A tyrosine set among nonpolar side chains marks the binding site on the target, a homeodomain phBC6A51-type domain-containing protein from Methylophaga sp.

Target sequence: MEKASSLRFSPKQRLAAQLLADGVSQSKASQHSEIRVTKQTLNRWSHDPDFQDLVEELRTDLSQQAIEILEKGQRQAAKTVVDAAMGRLDGDKKVLGARLKAALYILDFLKVKKLPSRKSDPSAPQRDVDKLTDDEVDELMED

Starting minibinder, 63 residues: MKKSKEEVLEELRELKRRLESKKEAIREFGKELPELTPEDEKILLSYARALFERKYNRILASQ

The two are predicted to dock like this:
């Protein structure tokens, strides 16, 4: 925010960078109602080093915020797991099962300290989903 | 060894199902922890999606 990035990039570019940082695919980001650009345009943005720096900054911010939130919930999640093991969770069996599952997921998230950098991901196929047909992309988006 | 298009699509569907399950768990946990604001929940949901990005890209690359 205090950086010059907001002056360099359009509102559409900034929204696209945020969606990409949030793990939304290029295809889906390009089709977003407030963006609506071609896949080629979004691919061009994604290869701009300054745009890549914006996305990476936003991913770092997301990681920091998520870890802080997870740490706030850590005590309650751990307590729920212990209470389940000690037979101290009262209530409907289905509700208790959902609570335990949720607590275990929160603790599992805490094992991850930082999102992998998109720049260092060797499996990333140049952020290009054009290997799939339009029908296949539509199916993924609808599910 | 390269995977068929149908194998890739099935793996992507399974990955999406797993991600949706984690997102549902975040929503359920939010009901039990009043300190979680709606914005905190949104951040956690985005974080869960971003964690799956590498697996998504790996599946696409196996095509």
């Amino acid at each position: 925010m205090e950086k010059a990035s907001s002056l360099r990039f359009s509102p559409k570019q900034r929204l696209a960078a945020q969606l990409l940082a949030d793990g939304v695919s290029q295809s889906k980001a390009s089709q977003h109602s407030e963006i609506r650009v071609t896949k080629q345009t979004l691919n061009r943005w994604s290869h701009d080093p300054d745009f890549q720096d914006l996305v990476e900054e936003l991913r770092t911010d997301l990681s920091q915020q998520a870890i802080e939130i997870l740490e706030k919930g850590q005590r309650q999640a751990a307590k729920t797991v212990v209470d389940a093991a000690m037979g101290r969770l009262d209530g409907d069996k289905k509700v208790l099962g959902a609570r335990l599952k949720a607590a275990l997921y929160i603790l599992d998230f805490l094992k991850v300290k930082k999102l992998p950098s998109r720049k260092s991901d060797p499996s990333a196929p140049q952020r290009d989903v054009d290997k799939l047909t339009d029908d296949e992309v539509d199916e993924l988006m609808e599910d | 060894m390269k995977k068929s298009k149908e194998e890739v699509l099935e793996e992507l569907r399974e990955l999406k199902r797993r991600l949706e399950s984690k997102k549902e768990a975040i929503r359920e946990f939010g009901k039990e922890l009043p300190e979680l604001t709606p914005e905190d929940e949104k951040i956690l949901l985005s974080y869960a999606r971003a964690l799956f990005e590498r697996k998504y890209n790996r599946i696409l690359a196996s095509q």

All structures and outcomes here are computed, and none is measured in a laboratory. The binder has two helices joined by a loop. Helix 1 lies against that tyrosine, target Tyr105, and its neighbors, while helix 2 runs along target Leu62 to Leu70 and reaches Asp22 and Arg59.

The first mutant changes Glu32, Leu33 and Tyr47 to Phe and Glu53 to Arg, and predicted binding is improved. Phe32 gives up a salt bridge to target Arg99 but adds Ala102, and Phe33 in the loop settles against target Lys72, Gly73 and Gln76. Phe47 exchanges a hydrogen bond to the target's Val112 backbone for contact with Phe109. Arg53 leaves target Arg59 and Arg118 to bond with the Gly23 backbone. Added nonpolar contact may outweigh the lost charge pairs, although the pose also shifts. All four changes are kept.

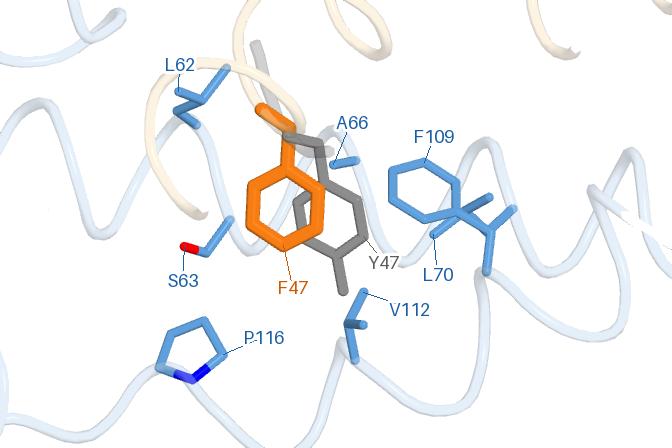
Tyr47 to Phe, with the old side chain gray, the new one orange and target residues, including Leu62, Phe109 and Val112, blue. Dashes in these pictures mark polar contacts in a single prediction; the discussion ignores those that don't recur across predictions.

Changing Ile43, Ala48 and Lys55 to Val and Arg58 to Met, all in helix 2, is computed to be unfavorable. Val43 retains target Gln65, Ala66 and Ile69, Val48 rests more fully on target Phe109, and Val55 reaches target Leu115. The binder shifts, and these apparent gains do not explain the result. The mutant is dropped.

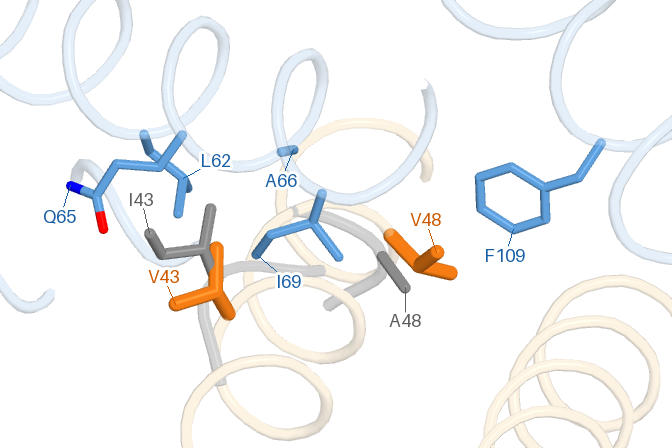
Ile43 to Val and Ala48 to Val, near target Gln65, Ile69 and Phe109.

With Ala25 to Ser, Glu35 to Asp, Ser46 to Gly and Arg53 to Glu, the modelled interaction gets much weaker. Glu53 recovers its salt bridges to target Arg59 and Arg118 but forfeits the Gly23 bond, and Asp35 loses a backbone hydrogen bond to target Lys72. Gly46 nearly lets go of target Asp22 and Leu62, and its flexibility may also loosen helix 2.

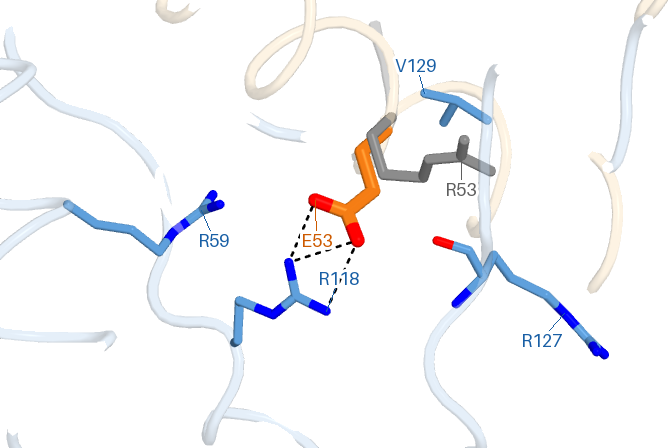
Arg53 to Glu beside target Arg59 and Arg118, with the old binder laid onto the new pose.

Ile26 to Leu, Phe33 to Met, Arg54 to Lys and Ile59 to Met are together predicted to impair binding severely. Met33 loses target Lys72, and Lys54 lacks the arginine's contact with target Asp121. Binder Arg49 also loses its bond to the target's Asp22 backbone. Leu26 sits closer to target Phe109, but apparently cannot offset these scattered losses.

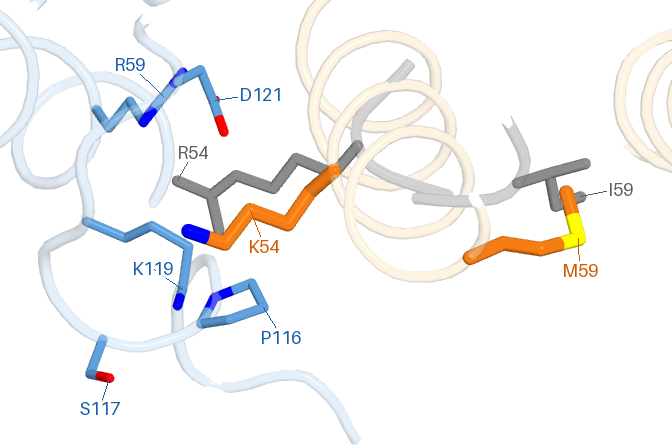
Arg54 to Lys and Ile59 to Met near target Arg59 and Asp121, with the old binder laid onto the new pose.

A mutant carrying Lys5 to Arg, Leu36 to Ile and Ser46 to Arg is expected to help. Arg5 forms a salt bridge with target Glu136 where the lysine has no stable partner, and Ile36 firms up the loop's contact with target Ile69. Arg46 keeps the serine's neighbors, target Asp22 and Leu62, and adds a salt bridge to the aspartate. Both arginines plausibly suit their acidic partners, and this becomes the best design so far.

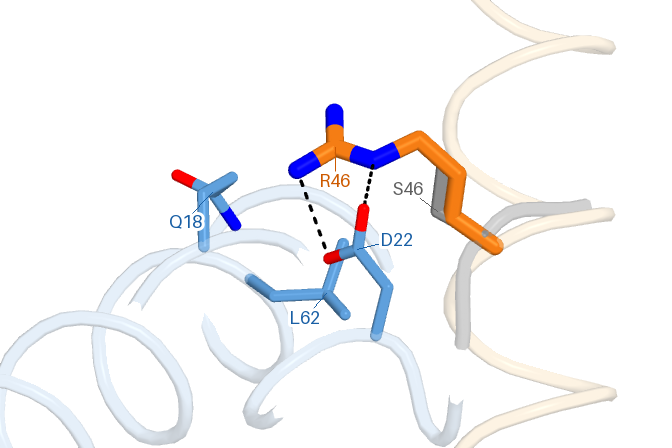
Ser46 to Arg, with target Gln18, Asp22 and Leu62.

After Lys16 to Val, Ala25 to Val, Arg54 to Asp and Ala61 to Leu, predicted binding is essentially unchanged. Asp54 turns a repulsive approach to target Arg59 into a salt bridge, but surrenders bonds to Pro116 and Asp121. Val16 cannot make the lysine's hydrogen bonds to the target backbone at Leu140 and Glu142. Gains and losses may cancel, and the changes are not kept.

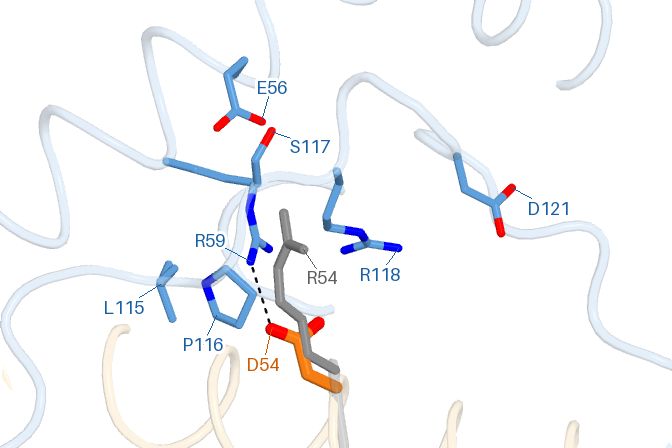
Arg54 to Asp among target Arg59, Pro116 and Asp121.

Combining Phe29 to His, Ile36 to Leu and Arg49 to His reduces predicted binding. His29 keeps target Ile106 but loses Ala102, and its polar ring may fit this nonpolar patch poorly. Leu36 only grazes target Ile69, while His49 trades contact with target Gly23 for a bond to the Asp22 backbone.

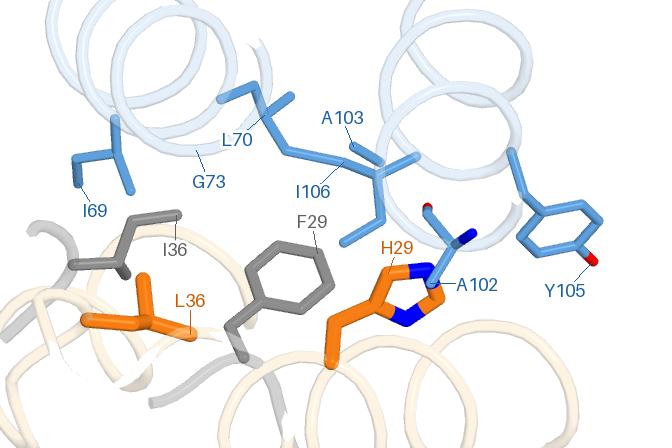
Phe29 to His and Ile36 to Leu, with target Ile69, Ala102 and Ile106.

Leu44 to Tyr, Arg46 to Gln and Arg54 to Ala are computed to be highly unfavorable. The mutant cannot be placed reliably on the target, so its contacts are unknown. The changes remove the charges that pair with target Asp22 and Asp121, and tyrosine may be too bulky where Leu44 meets target Ala66, Ile69 and Leu70.

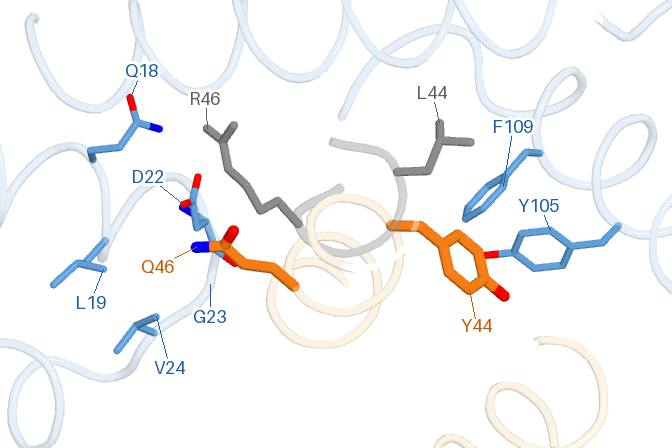
Leu44 to Tyr and Arg46 to Gln, laid onto the earlier design's pose, with target Asp22, Tyr105 and Phe109.

With Met1 to Ser, Lys22 to Gln, Phe29 to Ile and Ala50 to Ser, the modelled interaction gets stronger. Ile29 touches target Tyr105 as well as Ala102 and Ile106, and Ser50 makes new hydrogen bonds to the target backbone at Ala21 and Asp22. These gains may outweigh the loss of the salt bridge from Lys22 to target Asp108. Ser1 stays off the interface. All four changes are carried forward.

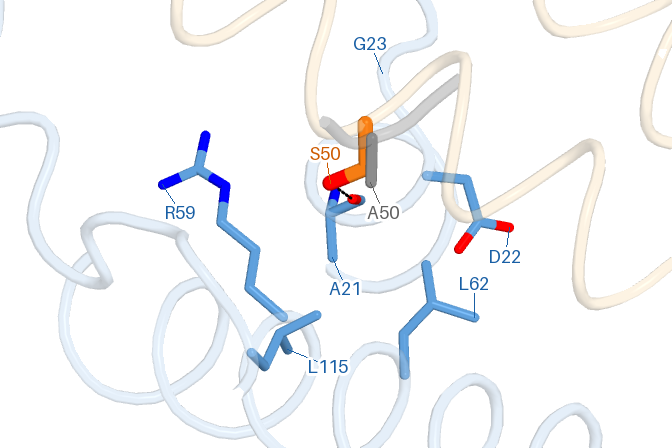
Ala50 to Ser beside target Ala21, Asp22 and Gly23.

Changing Arg5 to Phe, Ile29 to Phe and Phe52 to Ile is expected to hurt. Position 5 loses its salt bridge to target Glu136, and position 52 its contact with target Met141. Phe29 keeps the isoleucine's partners and adds target Leu70 in a shifted pose, so the cost may lie with the other two changes.

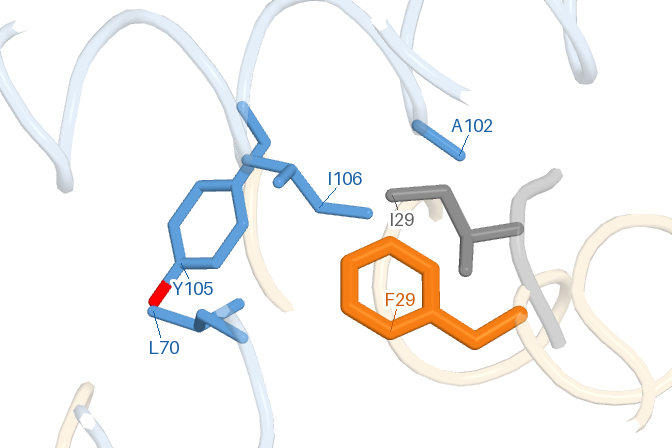
Ile29 to Phe, with target Leu70, Ala102, Tyr105 and Ile106.

Arg49 to Lys, Arg58 to Asp and Ala61 to Lys leave predicted binding about the same. Lys49 has a looser hold on target Gly23, and binder Ser50 loses its backbone bond to target Asp22 as the pose moves. Positions 58 and 61 make no lasting contact before or after, which may be why they accept charges. The best design so far stands.

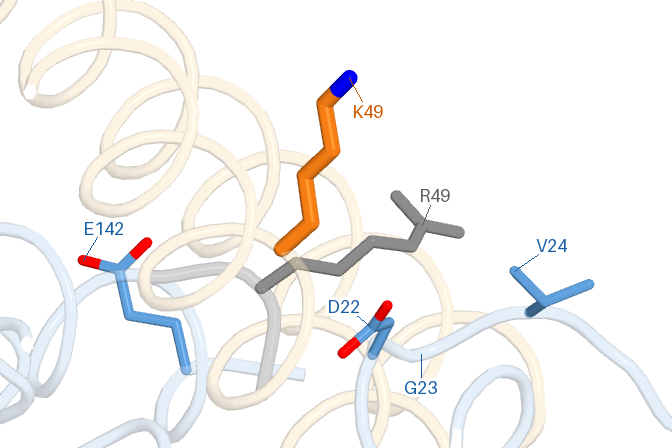
Arg49 to Lys near target Asp22, Gly23 and Val24.

A mutant with Leu12 to Gly, Ile26 to Met, Asn57 to Phe and Gln63 to Tyr is predicted to impair binding. Gly12 gives up most of the contact with target Leu140 and may destabilize helix 1. Met26 drifts from target Tyr105, Phe57 merely brushes target Ser123, and Tyr63 stays on target Lys131. Binder Ser50 and Arg53 also lose bonds to the target backbone at Asp22 and Gly23.

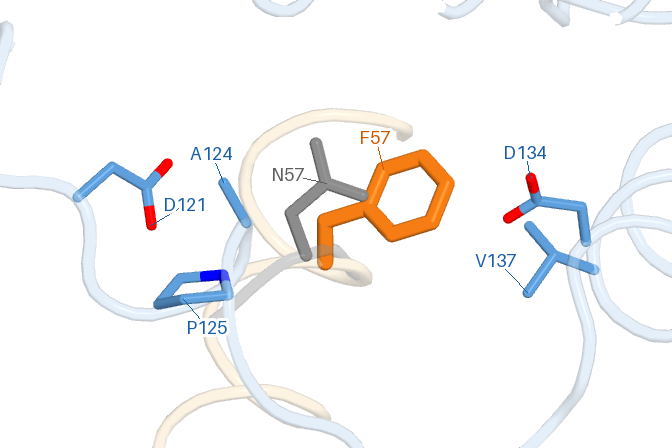
Asn57 to Phe, with target Asp121, Pro125 and Val137.

Leu19 to Tyr, Arg54 to Gln and Tyr56 to Val are computed to be favorable. Neutral Gln54 rests against target Arg59, where the arginine brings two positive charges together. Tyr19 has no regular partner and Val56 retains little contact with target Val137, so relief of repulsion is a likely explanation, though it is not tested alone. This mutant is now the best design so far.

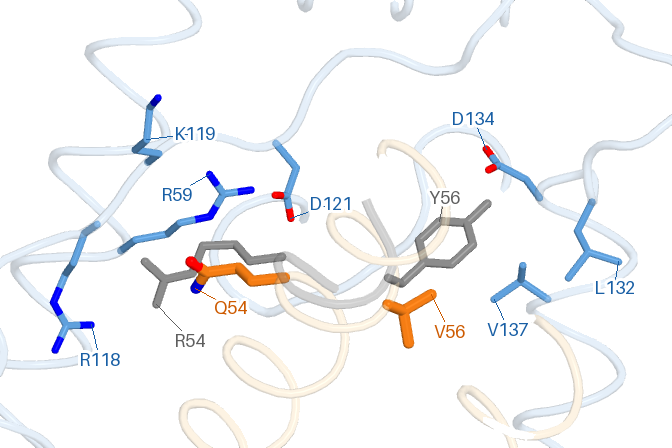
Arg54 to Gln and Tyr56 to Val, near target Arg59, Asp121 and Val137.

After Val8 to Ile, Leu9 to Phe, Asp40 to Trp and Ile43 to Tyr, predicted binding is sharply reduced. Trp40 still meets target Ile69 but cannot replace the aspartate's salt bridge to Lys72. Phe9 moves from target Leu132 to Leu140, and Tyr43 adds a hydrogen bond to target Gln65. The lost charge pair or the added bulk could be responsible.

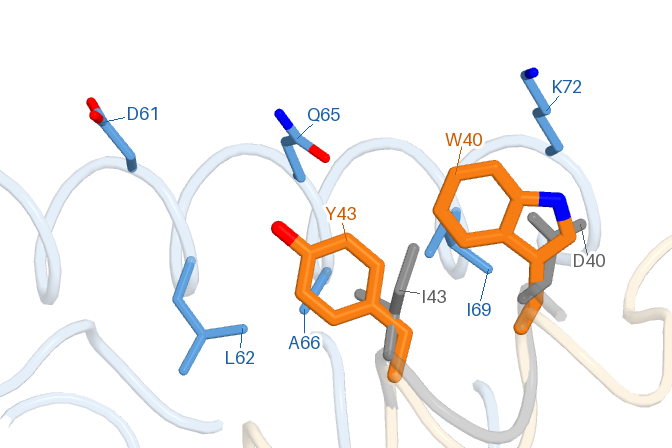
Ile43 to Tyr and Asp40 to Trp, with target Gln65, Ile69 and Lys72.

The combination of Leu12 to Ser, Phe33 to Leu, Glu35 to Gln and Leu44 to Lys is expected to hurt greatly. Phe33 spans target Gln76, Ala77, Ala102, Ala103 and Ile106, whereas Leu33 reaches only Gln76. Lys44 bonds to target Tyr105 but brings a charge against nonpolar Ala66, Ile69 and Leu70, probably at a high cost in lost hydration. Ser12 offers target Leu140 a smaller, polar partner.

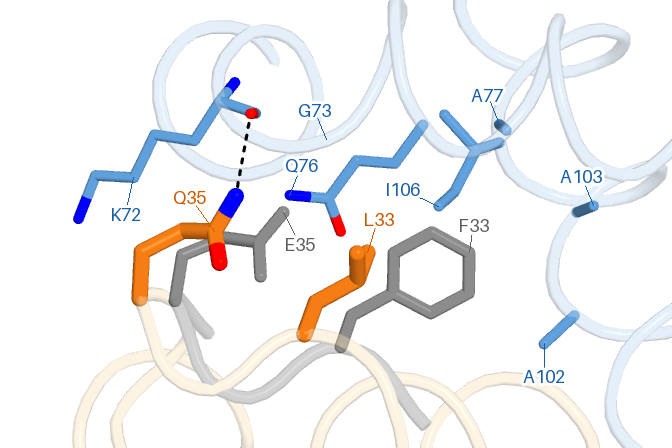
Phe33 to Leu and Glu35 to Gln, among target Lys72, Gln76 and Ile106.

Phe32 to Glu, Phe33 to Asn, Glu35 to Gly and Arg53 to Gln are computed to be roughly neutral. Asn33 and Gly35 only skim the target, and Gln53 loses bonds to target Gly23 and Asp138. Glu32 restores the salt bridge to target Arg99, which may compensate in part, but the contacts do not fully explain this tolerance. The mutant is not adopted.

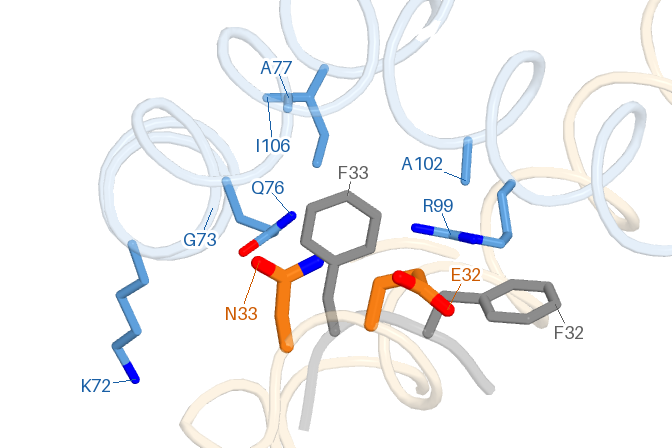
Phe33 to Asn and Phe32 to Glu, with target Gln76, Arg99 and Ile106.

With Phe32 to Met, Arg46 to Trp and Leu60 to Phe, the modelled interaction gets far weaker. Trp46 covers more of the target but forfeits the salt bridge to its Asp22. Met32 loses target Val95 and Ala98, and Phe60 leaves target Leu132 and Val137 for Leu140. The pose shifts and binder Arg5 parts from target Glu136, suggesting that the larger rings disturb the overall fit.

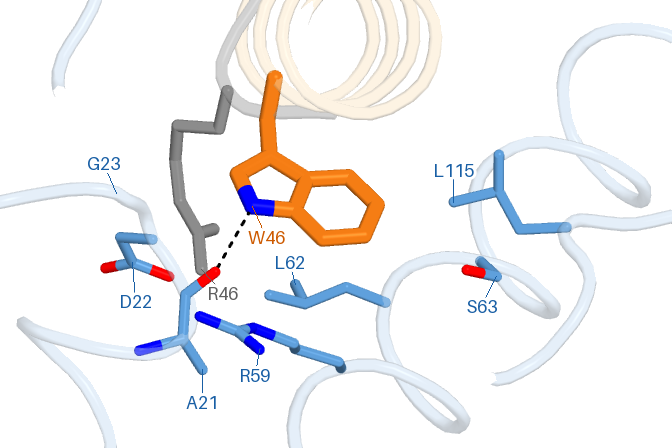
Arg46 to Trp beside target Asp22, Arg59 and Leu62.

Changing Leu15 to Ala, Phe52 to His and Gln63 to Ala has no clear effect on predicted binding. Position 15 is off the interface, and His52 preserves the ring contact with target Met141. Ala63 releases target Lys131, a terminal contact that seems dispensable. These changes are set aside.

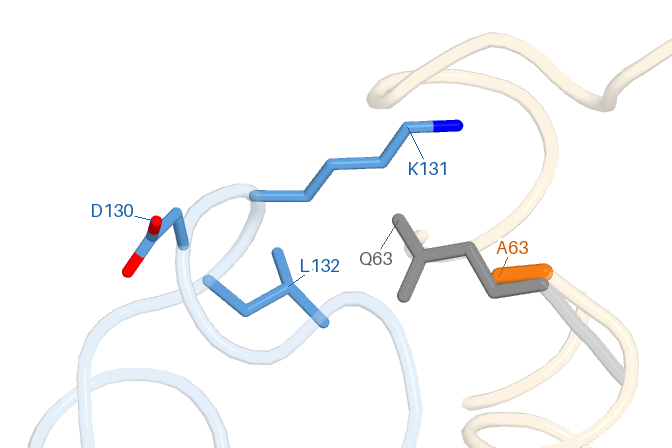
Gln63 to Ala, with target Asp130, Lys131 and Leu132.

Gln22 to Ala, Phe33 to Gln and Gln54 to Ser are predicted to impair binding. Ala22 no longer reaches target Tyr105, Gln33 keeps only Ile106 of the ring's target partners, and Ser54 scarcely meets target Arg59. Each change thins the interface, so any of them may contribute.

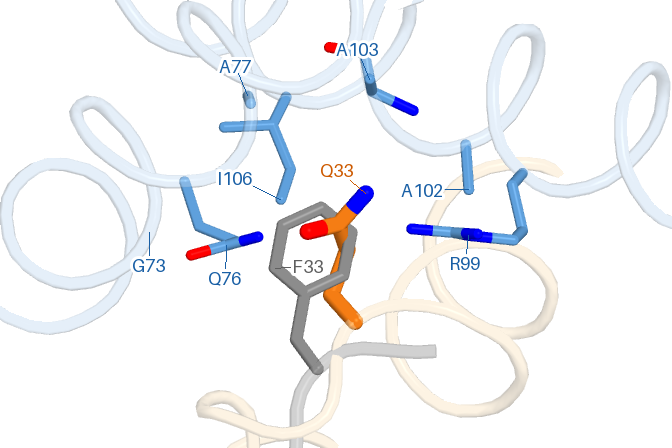
Phe33 to Gln near target Gln76, Ala102 and Ile106.

The best design overall is the mutant that introduces Tyr19, Gln54 and Val56 on top of the earlier retained changes, and its predicted binding is greatly improved over the start.

Final sequence: SKKSREEVLEELRELKRRYESQKEAIREIGKFFPEITPEDEKILLRFARSLFRQKVNRILASQ

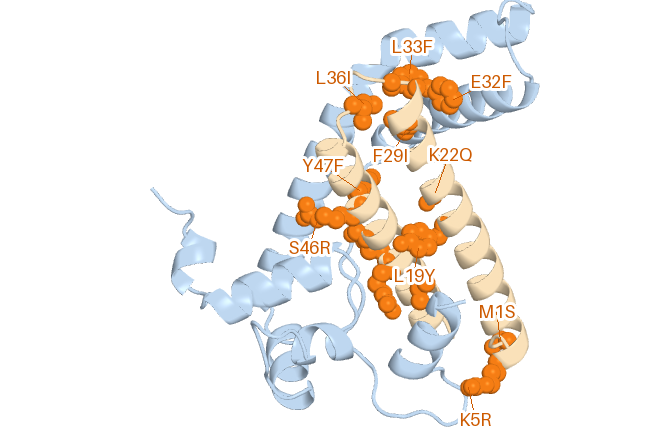
The whole final complex, with the target pale blue, the binder pale orange and side chains that differ from the start as orange spheres.

The predictions favor a nonpolar center with well-matched polar groups around it, although every mutant combines changes and individual roles remain inferences. In the center, binder Ile29 covers target Ala102, Tyr105 and Ile106, while binder Ile36, Ile43, Leu44 and Phe47 line the target helix from Leu62 to Leu70. Phenylalanines at binder positions 32 and 33 extend this surface, though a polar alternative that includes Glu32 does about as well. Binder Leu12 and a ring at position 52 cover target Leu140 and Met141.

Around the center, the favored binder offers Arg46 to target Asp22, Arg5 to target Glu136 and Asp40 to target Lys72. Its Ser50 and Arg53 donate hydrogen bonds to the target backbone at Ala21 and Gly23, and its uncharged Gln54 is long enough to reach target Arg59. The predictions argue against combinations that put glycine at helical positions 12 or 46, lysine or tyrosine at 44, or large aromatic rings at 40, 43 or 46, even when the new side chain touches more of the target.